# Mutating a helical minibinder against SatD

The target is the bacterial protein SatD: MSKTYVALIADAIASRDLPPAGRARLQADARAAVKHLNQRYRRVLAARFAVTLGDELQCLFPTSQPVWDVAHDVRARLPTVDWVVACGRGPITTPLAPTAPEMDGPCFHEARAAMDRAKRQRQVFAFGGFGSVLEPLASYYSALYWSWTPRQRRTATLLRLGDPAAAAARLDVDRSAISHLARRMAWPLVAAGDKMFRALLETESA

The starting binder has 81 residues: SLVEPVEEFLDAAEEKGQIRAFLRFFAVLAPAYVDEFSDDDLDRWFRRFRRAARGLDDPERFRRRIDEVADRLYALRRRRR

Computed backbone of the complex, before any changes:
């Protein structure tokens, strides 16, 4: 049996609507983020993150366990726009290469199909080639994500750090304001969902 | 195991008034992972769904959906035994 991999594609939402200076800044930030992501995740990636010509980031994992947390780190490092993150599971048909754009195979085809679906359905996560459960959960997460204001969406990355004092300091508010914000964002539901995503991705790592 | 994640998600969904959305998800999750859950787990969760129905605008419609999900799931378990 051929080994299965997980391809991840992240695409910036509405980047074409940015003025030229904004697009240039996003591109520069993406290149810097990719450098940091590759350093941080060097031991969990089968192929490094690379920026592709379509304002996309791509990488390859040898297993699915780290995918949820790495996807959120992409959002945390590039917070000025929203992202569609699509993951495809399957084999590759080319030799392994240092970066994702140098490779091809069913996992990349599944990720591209998932990206296309996510764009049509206004999802921020999508999964192709996994079992039947991840996509409905991604749809549930996306509905919650879009119920947030833009400020709340940016705040989500700080709340994922799990340190209310640090979040309060970063936002220049007191801790009670963080508690109220988390309640308005339905954060306990998000935290429970994160645990569910991790558990499902662990189960599918065969 | 998926039991603890389901418990935590159900707790959070009840607290935030999202029980309809959770049942929709559960209807996909439970059949796909039916062997992960004991009869006691399933009975407990369906009792919680039925209790939560009382707080909804159309509790009888929600109860019918609960019953549909439960019937399908227990039929699936019987086939696997």
């Amino acid at each position: 049996m051929s080994k299965t991999y997980v391809a991840l594609i992240a695409d910036a939402i509405a980047s074409r609507d940015l003025p030229p200076a904004g697009r240039a800044r996003l591109q520069a930030d993406a290149r810097a983020a990719v450098k940091h992501l590759n350093q941080r995740y060097r031991r969990v990636l089968a192929a490094r993150f690379a920026v592709t010509l379509g304002d996309e980031l791509q990488c390859l994992f040898p297993t699915s366990q780290p995918v949820w947390d790495v996807a959120h780190d992409v959002r945390a490092r590039l917070p000025t726009v929203d992202w569609v993150v699509a993951c495809g599971r399957g084999p590759i048909t080319t030799p392994l290469a240092p970066t994702a754009p140098e490779m091809d195979g069913p996992c990349f085809h599944e990720a591209r199909a998932a990206m296309d679906r996510a764009k049509r359905q206004r999802q921020v996560f999508a999964f192709g080639g996994f079992g039947s459960v991840l996509e409905p959960l991604a749809s549930y997460y996306s509905a919650l994500y879009w119920s947030w204001t833009p400020r709340q969406r940016r705040t989500a990355t700080l709340l994922r750090l799990g340190d209310p004092a640090a979040a309060a300091a970063r936002l220049d508010v007191d801790r009670s304001a963080i508690s109220h914000l988390a309640r308005r964002m339905a954060w306990p539901l998000v935290a429970a969902g994160d645990k569910m995503f991790r558990a499902l991705l662990e189960t599918e790592s065969a | 195991s998926l039991v603890e994640p389901v418990e935590e998600f159900l707790d959070a969904a009840e607290e935030k008034g999202q029980i309809r959305a959770f049942l929709r998800f559960f209807a996909v999750l439970a059949p796909a992972y039916v062997d992960e859950f004991s009869d006691d787990d399933l009975d407990r969760w369906f009792r919680r769904f039925r209790r939560a129905a009382r707080g909804l605008d159309d509790p009888e419609r929600f109860r019918r959906r609960i019953d549909e999900v439960a019937d399908r799931l227990y039929a699936l378990r019987r086939r696997r035994r």

The site is a largely helical, hydrophobic surface formed by two stretches of SatD. One includes V133, P136, L137 and Y140; the other includes L189, A192, M196 and L200, along with the charged K195. The binder meets them with its first two helices and the connecting loop. Throughout, residues numbered above 130 belong to the target, and all mutations are in the binder.

All structures and changes in binding described here are computed rather than measured. Each variant is made from the current lead, the best design so far, and compared with it.

## 1. P5L

P5, in binder helix 1, rests against target M196. After P5L, the predicted affinity is much lower, and the starting design remains the lead. The variant cannot be placed reliably on SatD, so there are no new contacts to explain the loss.

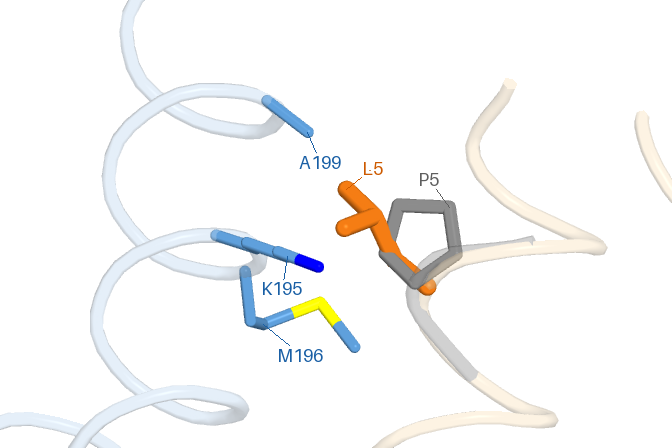
P5L is overlaid on the earlier design's pose near K195, M196 and A199, with the old side chain gray, the new one orange and target residues blue. These views use one predicted model apiece and draw its polar contacts as dashes; the description keeps to bonds found in a majority of the models.

## 2. A21P

A21, in helix 2, lies against target Y140. The predicted verdict on A21P is improved binding, and the mutation is kept. Proline touches the same tyrosine. Its ring may fit the aromatic surface better, or its restricted backbone may steady the beginning of the helix.

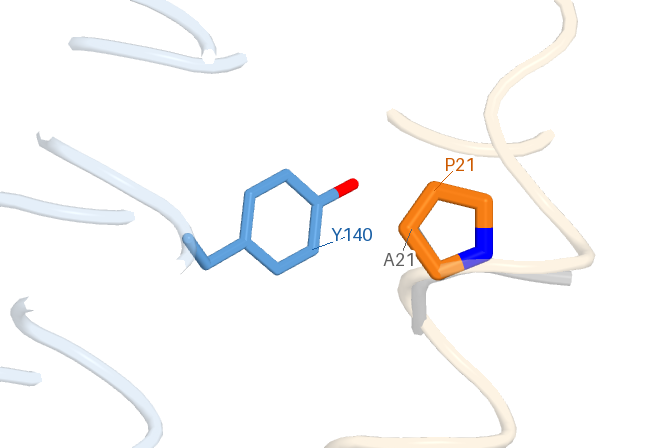
A21P is shown beside target Y140.

## 3. K16A and Q18R

K16 contacts target A186 and P188, while Q18, in the loop, contacts L189. This variant should bind more tightly than the current lead, and both mutations are carried forward.

A16 only grazes L189, and R18 maintains the loop's contact with it. In the starting design K16 lies near target R183, so removing the lysine may relieve repulsion between positive charges. Neither mutation is tested alone, so the credit cannot be divided.

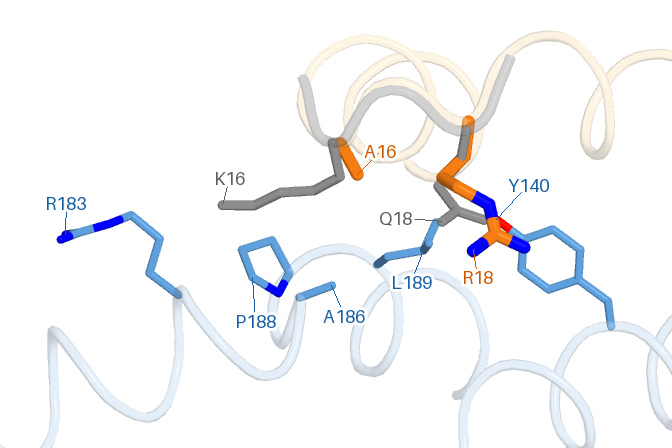
K16A and Q18R are shown with target Y140, R183, A186, P188 and L189.

## 4. E14A

E14, in helix 1, has no consistent contact with SatD. For the E14A variant, the computed strength of binding grows, and it becomes the lead. Alanine makes no lasting contact either, so the interface does not explain the gain. One possibility is that alanine, a good helix former, stabilizes the binder.

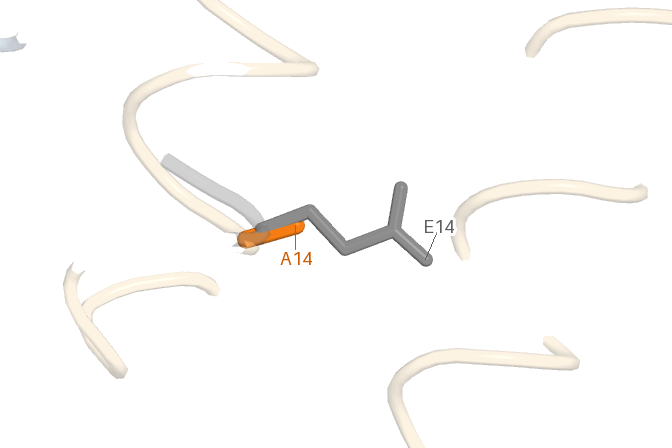
E14A is shown with no target residue close enough to draw.

## 5. Y33K

Y33, in helix 2, sits against target V133, L200 and T203. After Y33K, the predicted affinity is about the same, and the lead is unchanged. Lysine gives up that packing and forms a salt bridge with E204, an exchange that may roughly balance.

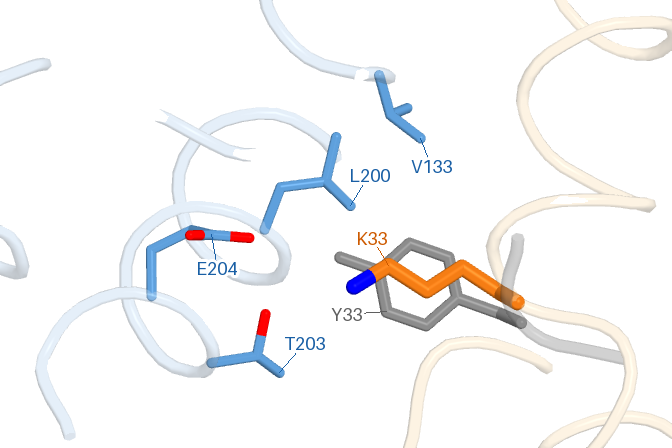
Y33K is shown with target V133, L200, T203 and E204.

## 6. A12G and R18F

A12 in helix 1 and R18 in the loop both touch target L189. The modelled verdict on this pair is greatly worsened binding, and it is discarded. No dependable bound arrangement emerges. Glycine may loosen the helix while removing a packing methyl group, and phenylalanine may suit the loop poorly, but their effects cannot be separated.

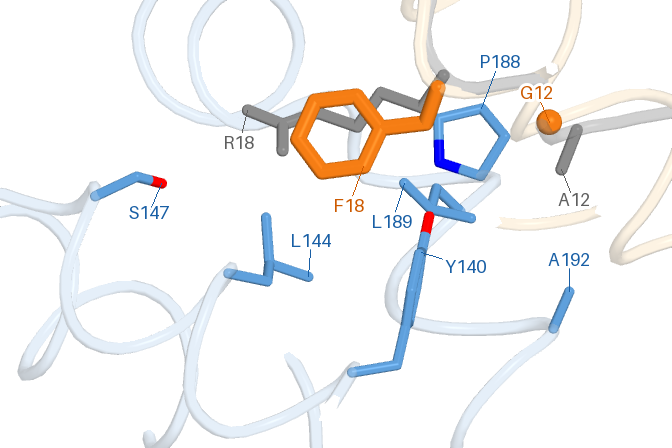
A12G and R18F are shown with target Y140, L144, S147, P188, L189 and A192.

## 7. A32I

A32, in helix 2, just brushes target S132 and V133. The A32I variant is expected to bind far less tightly than the current lead and is dropped. Isoleucine makes the same faint contacts, which leaves the loss unexplained. Its branched side chain may be awkward in this part of the helix.

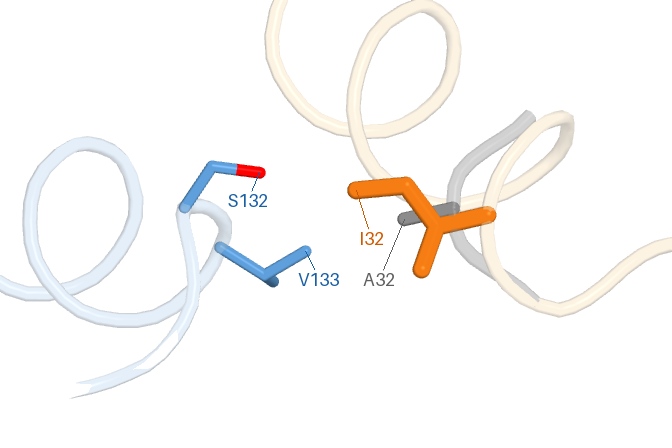
A32I is shown beside target S132 and V133.

## 8. V6T and Y33K

V6, in helix 1, contacts target M196, and Y33 contacts V133, L200 and T203. For this variant, the predicted strength of binding grows, and both mutations enter the lead.

T6 now touches M196 only lightly, while K33 skims V133, L200, T203 and E204. Because Y33K alone makes little difference to the same lead, the gain appears to depend on V6T, by itself or together with the lysine. The lighter contacts do not reveal why.

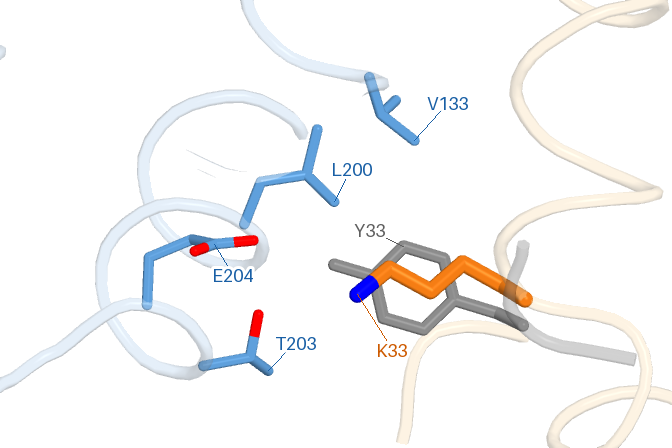
Y33K is shown near target V133, L200, T203 and E204.

## 9. P5L

In the current lead, P5 still rests on target M196. After P5L, the computed affinity is essentially the same, so proline stays.

Leucine lies against K195 instead. Binder L2 moves from A199 and L200 to M196, E8 gains contact with A192, and R18 trades its backbone hydrogen bond with Y140 for a hydrogen bond to S147. The contrast with variant 1 suggests that the intervening mutations let the binder accommodate leucine. A substitution's effect can depend on the sequence around it.

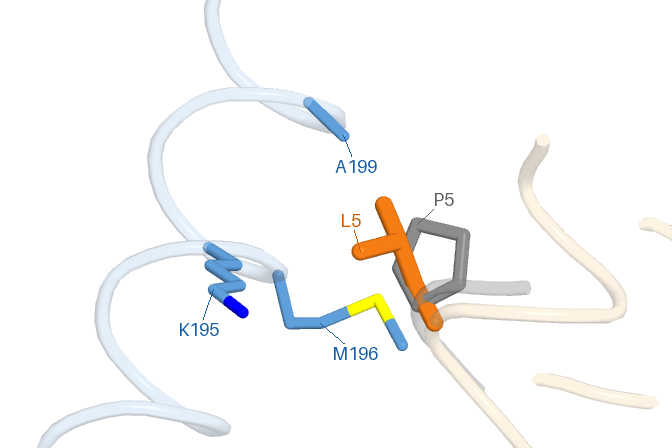
P5L is shown with target K195, M196 and A199.

## 10. F25L and L29W

In helix 2, F25 covers target V133, P136 and L137, and L29 meets V133. The predicted verdict is sharply worsened binding, and neither mutation is kept.

L25 contacts P136, L137 and Y140, and W29 reaches M196, so both positions leave V133. Binder R18 loses its hydrogen bond with Y140 and its packing against L144, and F22 also parts from Y140. Shrinking one side chain while enlarging its neighbor probably disturbs the fit, even though both remain hydrophobic.

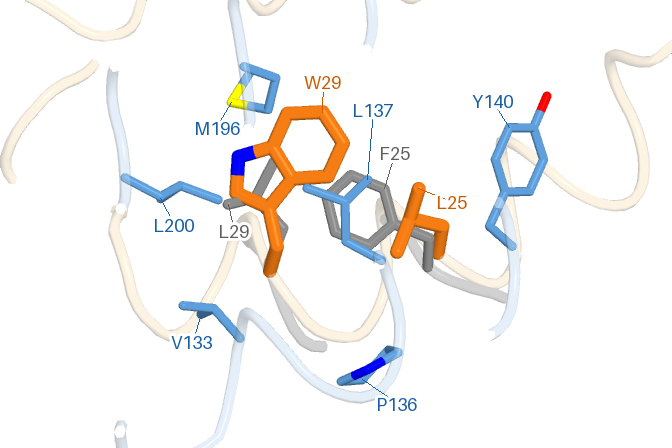
F25L and L29W are shown with target V133, P136, L137, Y140, M196 and L200.

## 11. P21I

P21 lies against target Y140. The P21I variant is predicted to bind much less tightly than the current lead, so proline is retained.

Isoleucine still touches Y140, P5 gains A199, and K33 forms a salt bridge with E204. However, A16 loses L189, and R18 loses both its Y140 hydrogen bond and its L144 contact. Alanine, proline and isoleucine all reach the tyrosine, so proline's advantage may lie in shaping the adjoining loop.

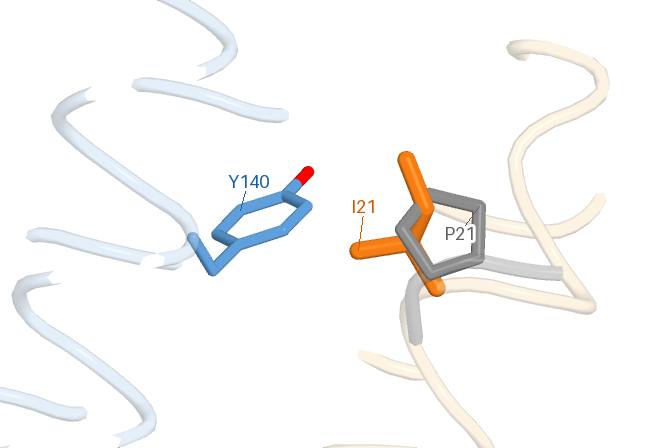
P21I is shown beside target Y140.

## 12. P5L and F46R

P5 touches target M196, whereas F46, in helix 3, has no regular partner on SatD. For this variant, the modelled strength of binding holds about level, and the lead stands. As in variant 9, L5 meets K195, L2 shifts to M196, E8 gains A192 and R18 bonds to S147. R46 stays off the interface and appears to be tolerated.

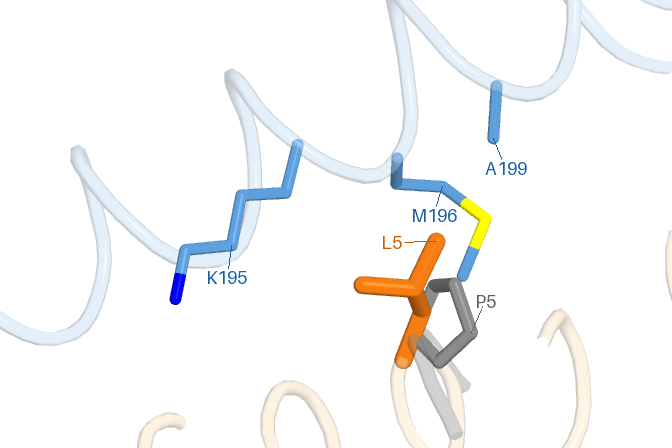
P5L is shown near target K195, M196 and A199.

## 13. F46R and I66V

Neither F46 in helix 3 nor I66 in helix 4 consistently touches the target. After both mutations, the predicted affinity is about the same, and they are not adopted. R18 gains a hydrogen bond to target S147, but the new side chains remain outside the interface, which probably limits their influence.

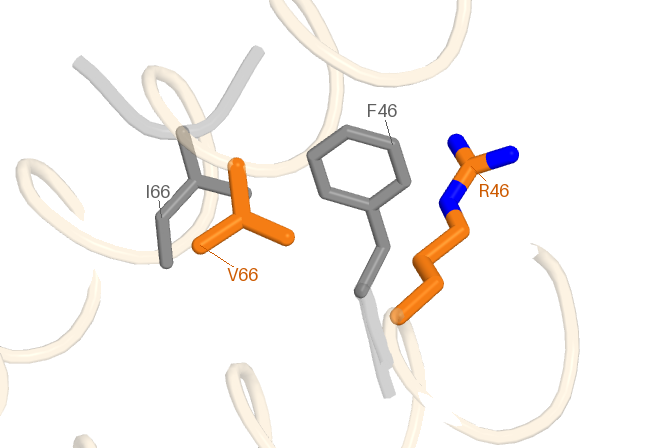
F46R and I66V are shown with no target residue close enough to draw.

## 14. F25D and V28F

F25 contacts target V133, P136 and L137, while V28, a helical turn away, contacts S132 and P136. The computed verdict is far weaker binding, and the variant is set aside. Its position on SatD is uncertain. Aspartate would be costly to bury against this nonpolar patch, and phenylalanine may crowd position 28; either could contribute.

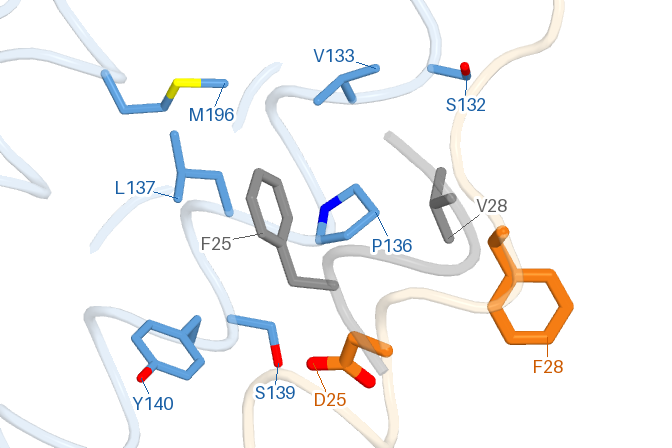
F25D and V28F are overlaid on the earlier design's pose near target S132, V133, P136, L137, S139, Y140 and M196.

## 15. P5A and F9I

P5 touches target M196, and F9, also in helix 1, nestles among L137, Y140, L189, A192, G193 and M196. This variant is expected to bind far less tightly than the current lead and is rejected.

A5 contacts K195 and M196, and T6 settles against M196, but I9 retains only L189 and A192. L2 loses A199, A16 loses L189, and R18 loses its hydrogen bond with Y140. Removing a ring that spans both stretches of the site is a plausible cause, although a contribution from P5A cannot be excluded.

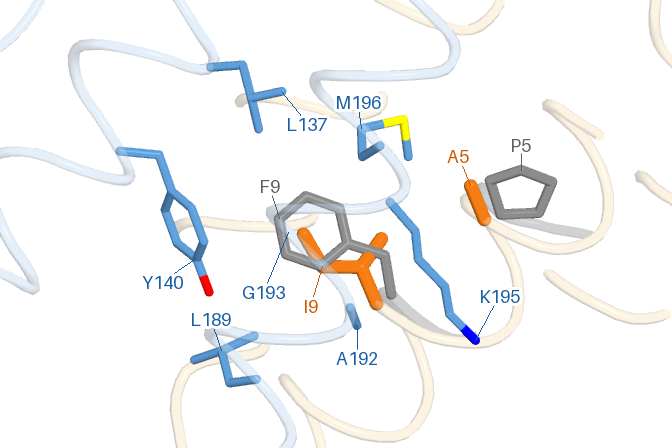
P5A and F9I are shown with target L137, Y140, L189, A192, G193, K195 and M196.

## 16. V34I

V34, in helix 2, makes no sustained contact with SatD. For the V34I variant, the predicted strength of binding persists with little change, and valine stays. Isoleucine does not engage the target either, so its extra carbon probably has little to offer.

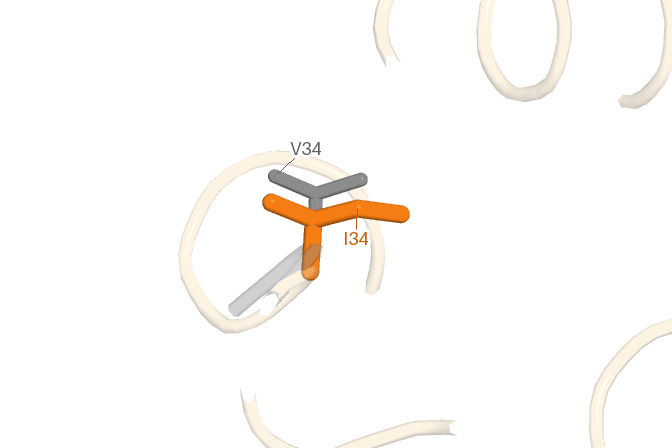
V34I is shown with no target residue close enough to draw.

## 17. E4D and F25Y

E4, in helix 1, forms a salt bridge with target K195, and F25 lies over V133, P136 and L137. After these mutations, the modelled affinity is much lower, and the lead is unchanged.

The binder shifts on the target. D4 lacks the salt bridge, and Y25 contacts P136 and S139. A13 replaces A16 against L189, while L2 leaves A199 and L200. Aspartate may be too short to reach the lysine, and the tyrosine hydroxyl may be unwelcome in the nonpolar patch, but neither effect is isolated.

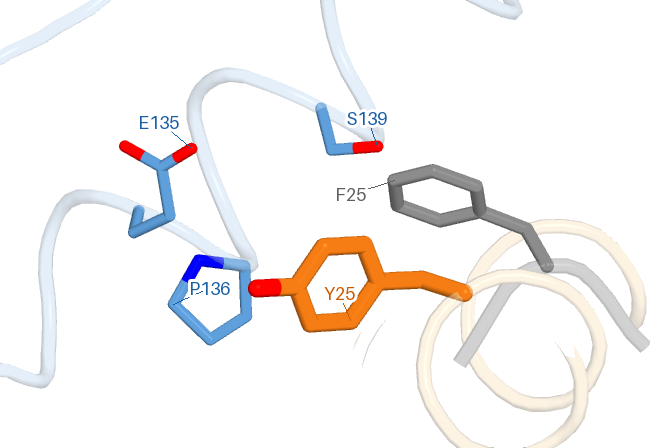
F25Y is shown near target E135, P136 and S139, with the old binder overlaid on the new pose.

## 18. E7D and R77K

E7 in helix 1 and R77 in helix 4 both lack steady partners on the target. The predicted verdict is greatly worsened binding, and the pair is discarded. Both charges are preserved and neither new residue engages SatD, so contacts give no explanation. Aspartate, a poorer helix former than glutamate, might destabilize helix 1, though R77K could also matter.

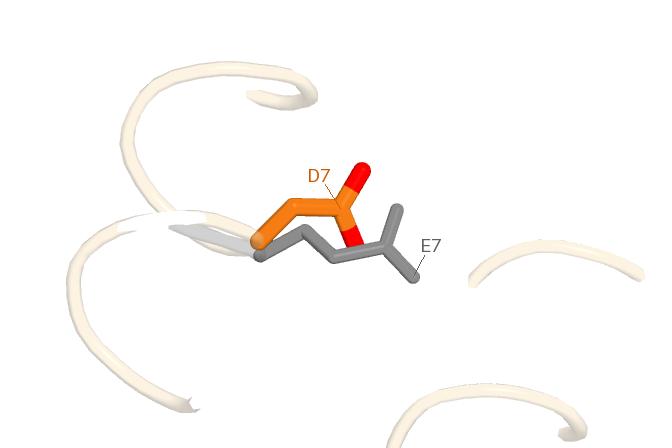
E7D is shown with no target residue close enough to draw.

## The final design and what SatD favors

The best design overall is variant 8: SLVEPTEEFLDAAAEAGRIRPFLRFFAVLAPAKVDEFSDDDLDRWFRRFRRAARGLDDPERFRRRIDEVADRLYALRRRRR

It carries V6T, E14A, K16A, Q18R, A21P and Y33K. It is predicted to bind far better than the starting design, and its interface is modelled with confidence.

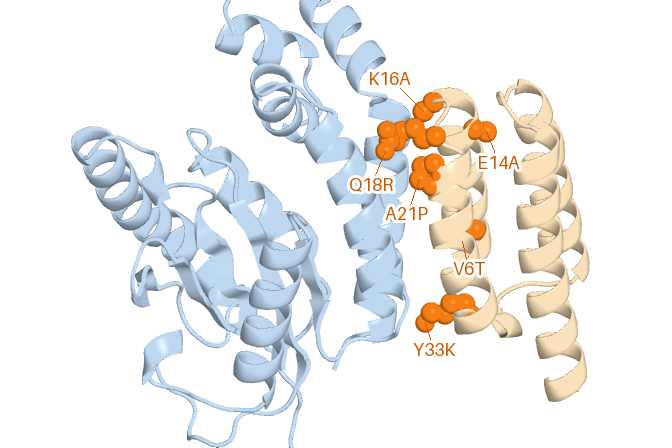
The final complex is shown with the target pale blue, the binder pale orange and side chains that differ from the start as orange spheres.

The predictions favor a hydrophobic center built on two binder phenylalanines. F9 spans the two stretches of the site, while F25, flanked by the aliphatic V28 and L29, covers the target patch around V133 and P136. Every variant that replaces either ring fares much worse, although each also carries a second mutation. Along helix 1, nonpolar L2 and P5 cover target M196, A199 and L200, and glutamates at positions 4 and 8 pair with K195.

Around the loop, the favored arrangement has alanines at 12 and 16 against target L189, arginine at 18 engaging Y140, L144 and L189, and proline at 21 joining F22 against Y140. The predictions also favor alanine at 14, and threonine at 6 in combination with lysine at 33.

They argue against isoleucine at 21 or 32 and, less certainly, against smaller or more polar side chains at 9 and 25, extra bulk at 28 and 29, and glycine or aspartate substitutions in helix 1. Positions 34, 46 and 66 tolerate the changes tried, but lying outside the interface does not guarantee that a residue can be changed without cost to predicted binding.